Mutating a minibinder against a Hexamita inflata SANT/Myb domain

The surface this binder covers on its target, a SANT/Myb domain from Hexamita inflata, is mostly helical: a long N-terminal stretch of aliphatic and polar side chains, and a neighboring patch of leucines bordered by charged residues. The 90-residue minibinder lays its second and third helices across it. All structures and outcomes here come from a predictive model, and real binding may differ.

Target sequence: MQIQEQLLENIQLIQTVHVVYHQILDIQHKDAMRRRWTKSEDDLLRLAIHIFGSDDLTKLSSVVLSKSEKQIYFRLRYINANENVLSSILNQ

Starting binder: QISAKEFLKKAEEEDKKEEKKGKVDKKSSKAFRIMLESFEIFLNFIDDVYPEAPSKKQKRILRRVKRKLTRNARRLIRQRRREERRRRRR

Each trial mutates the incumbent, the best design so far, and is judged against it.

Trial 1. Were the binder to take on S38Y/N72V, the predicted result would be a large loss of binding. Binder S38 hydrogen-bonds to target N10 and rests against L47, while binder N72 hydrogen-bonds to target E9. The variant cannot be placed reliably. Tyrosine may be too bulky, and valine's side chain cannot hydrogen-bond, so either could be responsible.

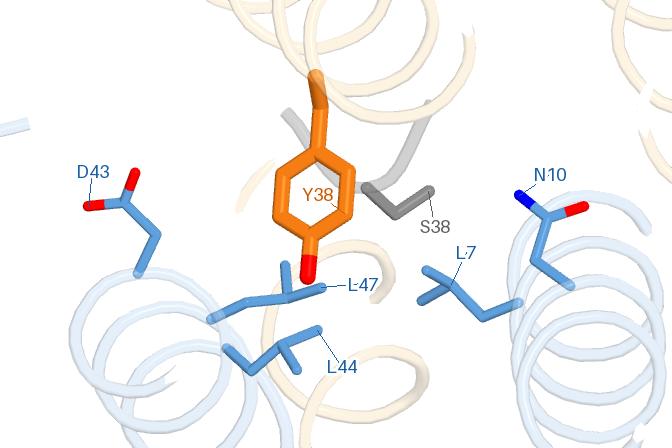
S38Y overlaid on the earlier design's pose near target N10 and L47, with the old side chain gray, the new one orange and target residues blue. Each close-up shows one of several predicted models, with close polar atoms joined by dashes; the text follows the consensus of the predictions, so the two can differ.

Trial 2. Binding-wise, the E37V/E52L variant is predicted to be improved. Binder position 37 trades a salt bridge with target R46 and a hydrogen bond to H50 for packing against target I89 and Q92. Binder L52 keeps the contact with target I24 and adds Y21. Either nonpolar replacement may help by covering hydrophobic surface, and both are carried forward.

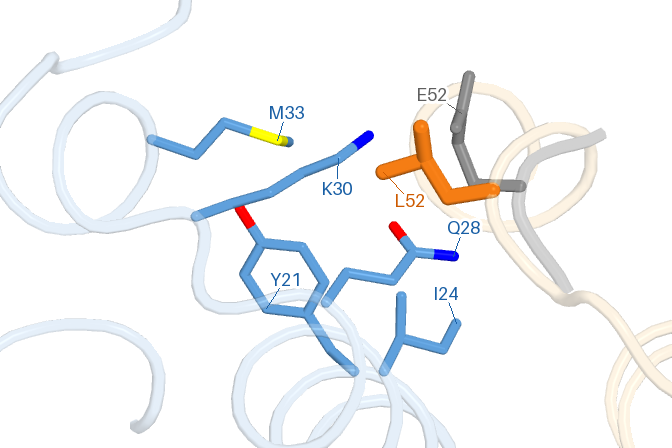
E52L beside target Y21, I24 and Q28.

Trial 3. The F32Q/L69K variant looks, in the model, like a far worse binder than the incumbent. Binder F32 only grazes target I3, but binder L69 sits against target N10 and L13. No dependable complex emerges; burying lysine's charge is one plausible cause.

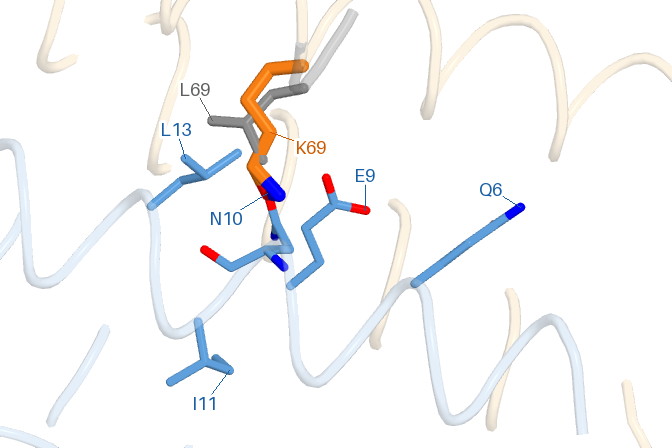
L69K near target N10 and L13.

Trial 4. With F7E/F42M, the expected result is an improvement in binding. Binder M42 keeps phenylalanine's contacts with target N10 and I14, gives up L44 and L47, and reaches I11. A flexible chain may fit here more easily than a ring. Binder position 7, on helix 1, makes no lasting target contact in either form, though it may contribute indirectly. Both mutations join the incumbent.

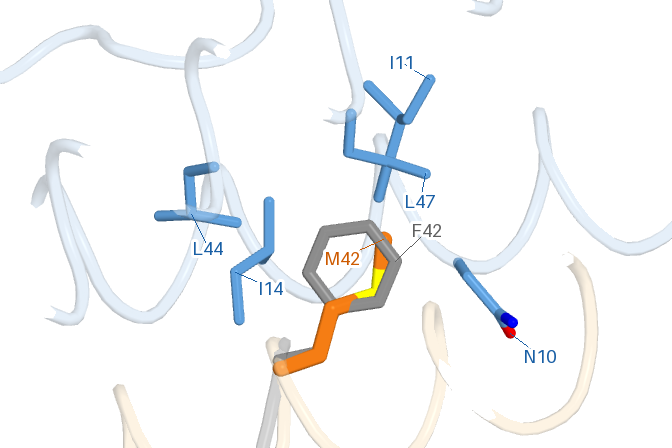
F42M among target N10, I11, I14, L44 and L47.

Trial 5. Binding-wise, F45L/V49A is computed to be severely impaired. Binder F45 spans target I14, V17, H18, Y21, S40 and L44, and binder V49, a turn further along helix 2, covers target V17 and Y21. Shrinking both probably leaves this patch underfilled, although the variant's placement is too uncertain to confirm it.

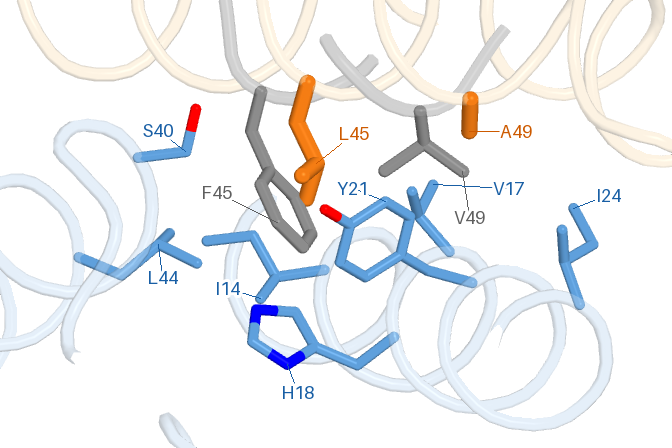
F45L/V49A facing target I14, V17, Y21 and L44.

Trial 6. P54E/V65T looks like a worse binder than the incumbent in the prediction. In a binder loop, E54 replaces proline's glancing contact with target I24 by a hydrogen bond to Q28. On helix 3, binder T65 retains target L13 and V17 but loses T16. Its hydroxyl may suit these aliphatic neighbors poorly, or the loop may miss proline's stiffness.

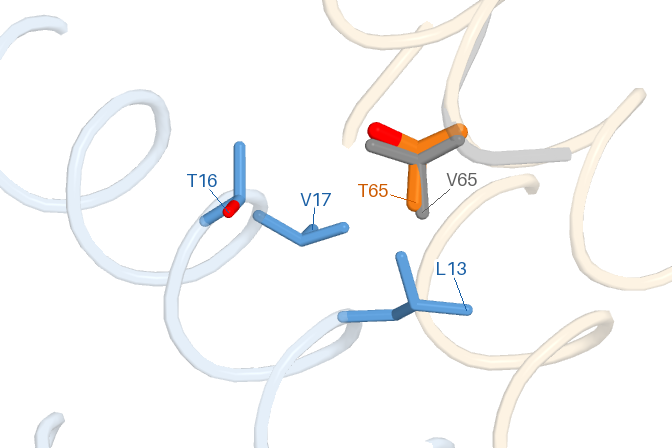
V65T beside target L13, T16 and V17.

Trial 7. Were the binder to adopt I61L/L69H, modelled binding would fall sharply. Binder position 61 shifts from target V20 to T16. Binder H69 still meets target N10 and L13, but its neighbors V65 and N72 lose target L13 and Q6, respectively. This suggests that helix 3 sits less snugly.

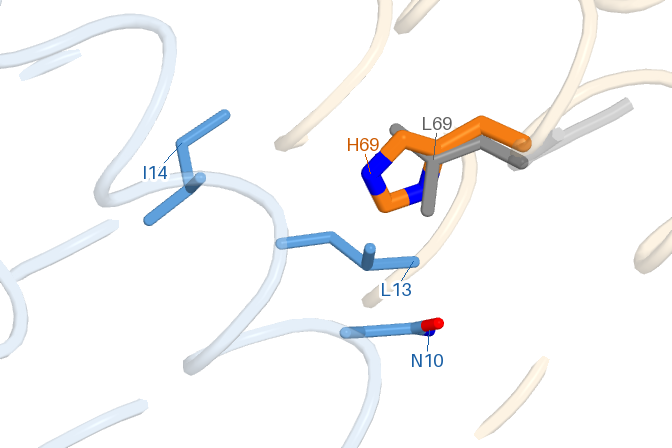
L69H with target N10, L13 and I14.

Trial 8. Binding of the E18A/P54E variant is predicted to be impaired. Binder position 18 has no steady target partner before or after, and binder E54 again hydrogen-bonds to target Q28. A new hydrogen bond need not be a net gain: losing proline's rigidity or the helix 1 glutamate may cost more.

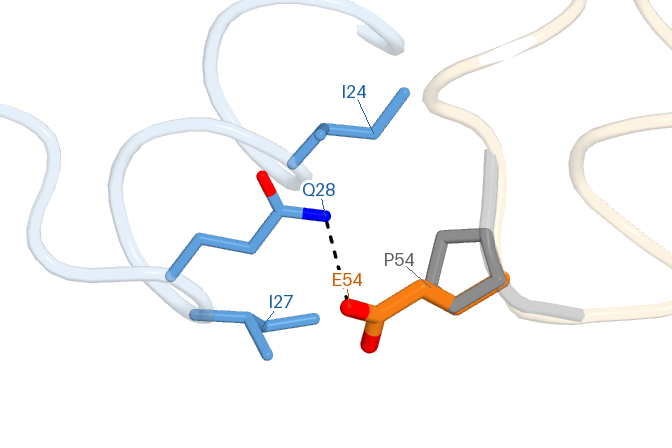
P54E near target I24, I27 and Q28.

Trial 9. The E40M/E84I variant is modelled as a much worse binder than the incumbent. Neither binder position, on helices 2 and 3 respectively, engages the target consistently in either form. The contacts do not explain this result.

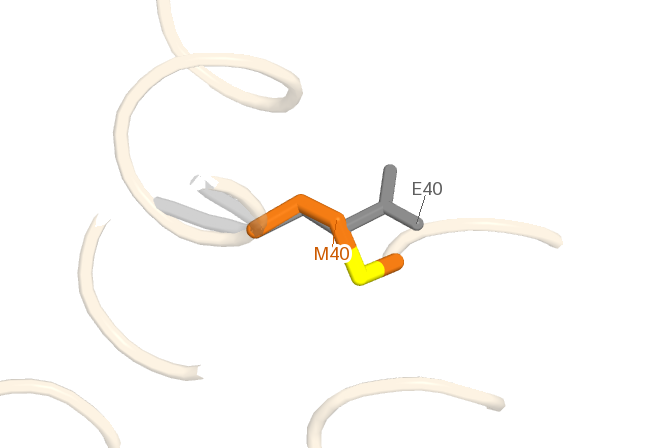
E40M, with no target residue close enough to be drawn.

Trial 10. Taking on L52I/R75M is expected to cause a large loss of binding. Binder I52 keeps target I24 and the backbone hydrogen bond to Q28, and picks up target Y21 as binder F45 loses it. Binder M75 drops arginine's faint contact with target Q6. Isoleucine's branching near the backbone may disturb the packing, but its effect is not isolated.

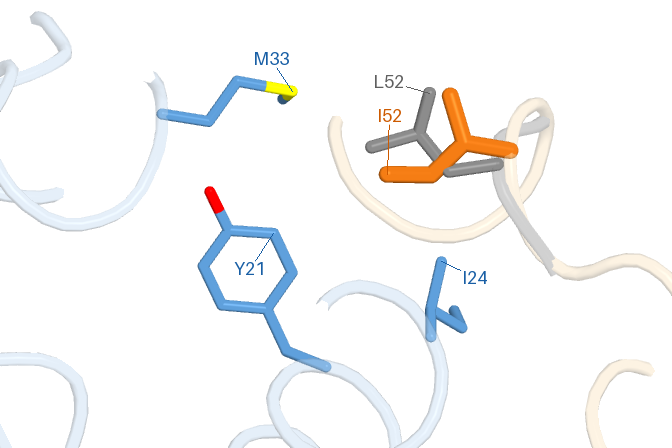
L52I beside target Y21, I24 and M33.

Trial 11. Binding-wise, F39L/L69Q is predicted to be strongly impaired. Binder F39 lies against target Q6 and N10, whereas leucine only brushes N10. Binder Q69 keeps target L13 and hydrogen-bonds to the backbone of N10, while binder I61 and N72 lose their packing. The new bond seemingly cannot repay the lost coverage.

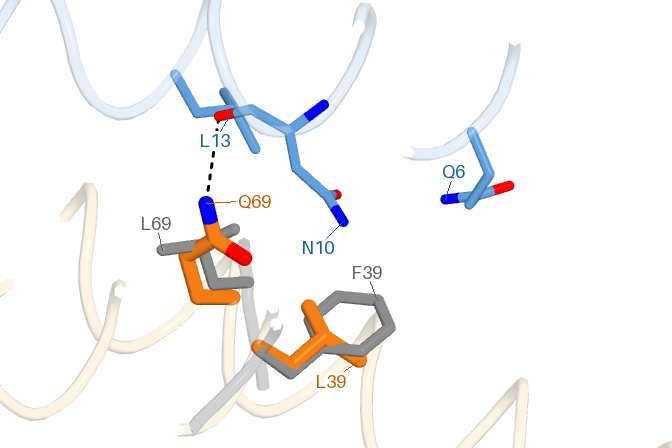
F39L/L69Q around target Q6, N10 and L13.

Trial 12. M42Y/D48L looks, by computation, like a far worse binder than the incumbent. Binder M42 nestles among target N10, I11 and I14, and binder D48 hydrogen-bonds to target S40. The model finds no convincing arrangement for the variant. Tyrosine may crowd its site, and leucine cannot replace aspartate's bond.

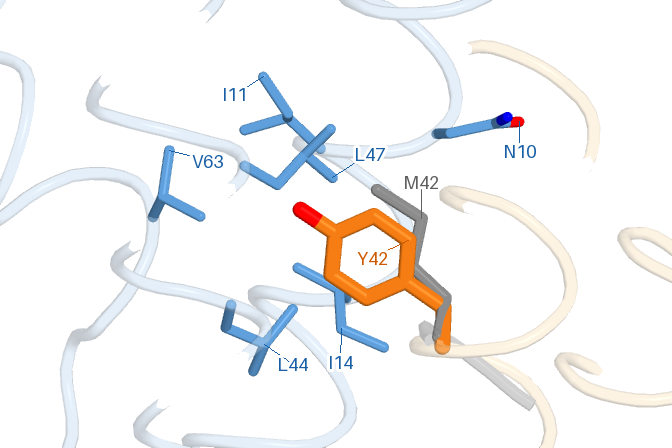
M42Y overlaid on the earlier design's pose, among target N10, I11, I14 and L44.

Trial 13. Were the binder to carry A31F/N44S, predicted binding would drop steeply. Binder A31 and N44 just skim target I3 and S40, respectively, and neither replacement holds a steady contact. Binder K30 also loses target L86, and binder M42 loses target I11, hinting that helix 2 is displaced.

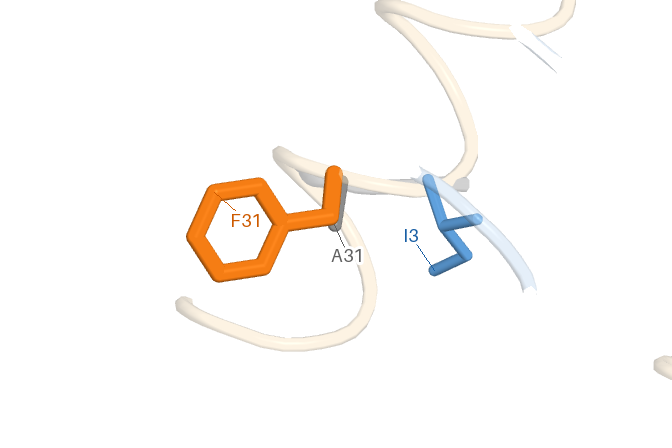
A31F near target I3.

Trial 14. For I41W/M42Y, computed binding is greatly impaired. Binder W41 keeps target D43 but loses L44, while binder Y42 exchanges target I11 for L44. Binder K30, V37 and S38 shed contacts too, so the larger rings may keep helix 2 from settling.

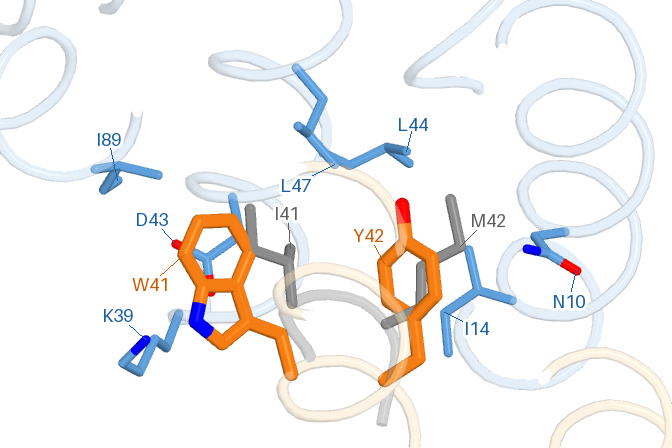
I41W/M42Y with target N10, I14, D43 and L44.

Trial 15. E12A/K68A looks like a worse binder than the incumbent in the model. Binder position 12 loses a marginal contact with target L90, while binder A68 still touches target L13, as lysine did. Alanine may cover that leucine less fully, but the contacts offer no clear explanation.

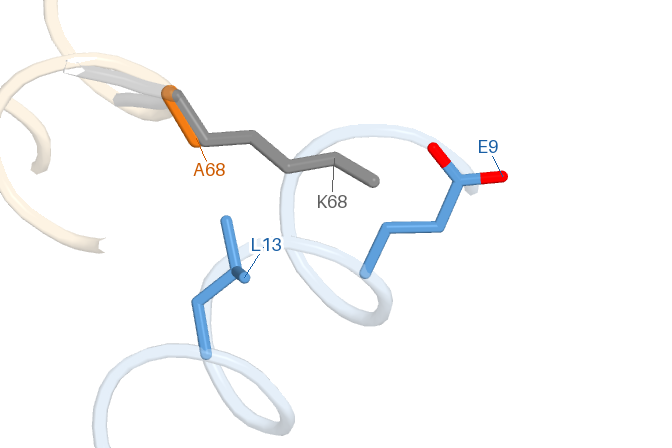
K68A beside target E9 and L13.

Trial 16. With A31I/F45L, the expected result is a large loss of binding, and no trustworthy pose. Binder A31 scarcely reaches target I3, whereas binder F45 bridges the target's I14 to Y21 stretch and L44. Together with trial 5, this suggests leucine cannot replace the ring, though F45L is never tested alone.

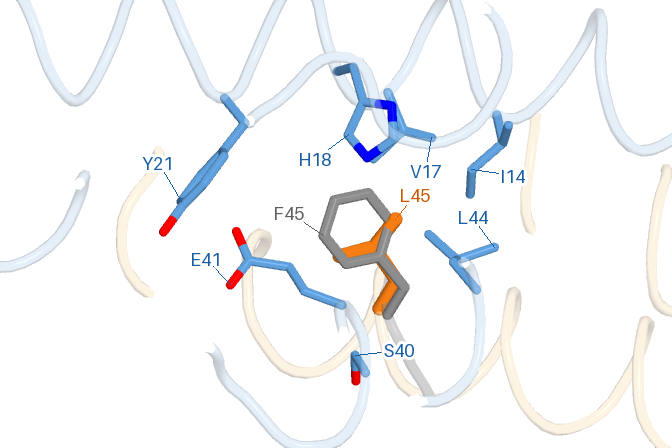
F45L among target I14, V17, H18, Y21 and L44.

Trial 17. Binding-wise, M42F/L52E, which restores two starting residues, is predicted to be impaired. Binder F42 adds target L44 and L47 to methionine's partners, while binder E52 keeps target I24 but loses the backbone hydrogen bond to Q28. At least one of M42 and L52 therefore appears to matter.

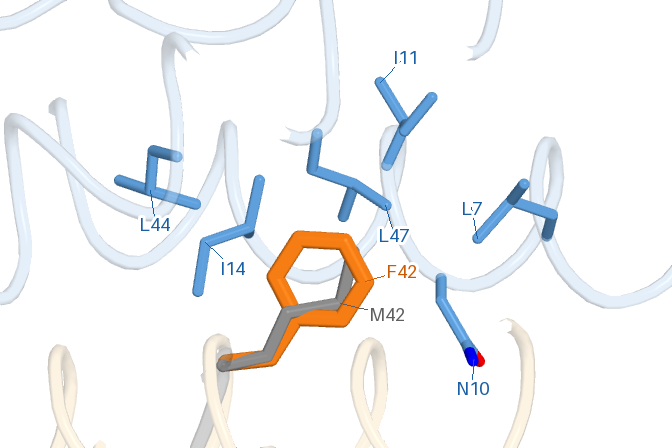
M42F among target N10, I11, I14, L44 and L47.

The best design overall is the incumbent from trial 4, carrying F7E/E37V/F42M/E52L. It is predicted to bind far better than the starting binder, with a confidently modelled interface.

Final binder: QISAKEELKKAEEEDKKEEKKGKVDKKSSKAFRIMLVSFEIMLNFIDDVYPLAPSKKQKRILRRVKRKLTRNARRLIRQRRREERRRRRR

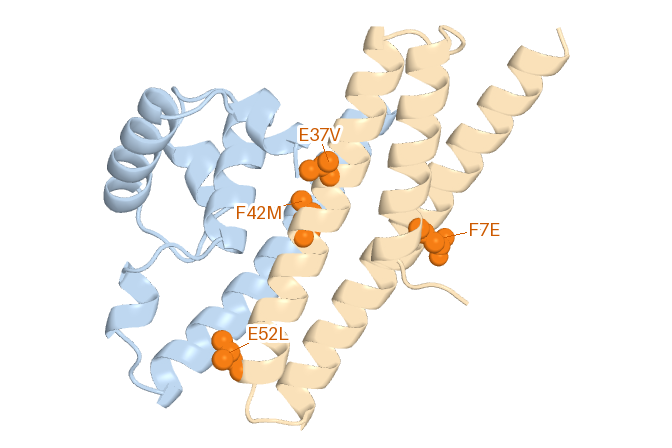
The final complex, with the target pale blue, the binder pale orange and the side chains of F7E/E37V/F42M/E52L as orange spheres.

Against this target, the predictions favor a closely fitted, mostly nonpolar face, although paired mutations leave each single-residue preference an inference. On binder helix 2, they favor aromatic F45 across target I14, V17, Y21 and L44, with compact binder V49 alongside. They also favor flexible M42 against target I11 and I14, aromatic F39 over target Q6 and N10, nonpolar V37 by target I89, and L52 by target I24. On helix 3, they favor aliphatic I61, V65 and L69 along target V20, V17 and L13. The favored binder also keeps small S38, loop residue P54, and the hydrogen bond from D48 to target S40.

The predictions argue against bulky rings at binder positions 31, 38 and 41, tyrosine at 42, smaller side chains at 39, 45 and 49, and polar ones at 65 and 69. They also counsel caution away from the interface, where mutations can still lower expected binding.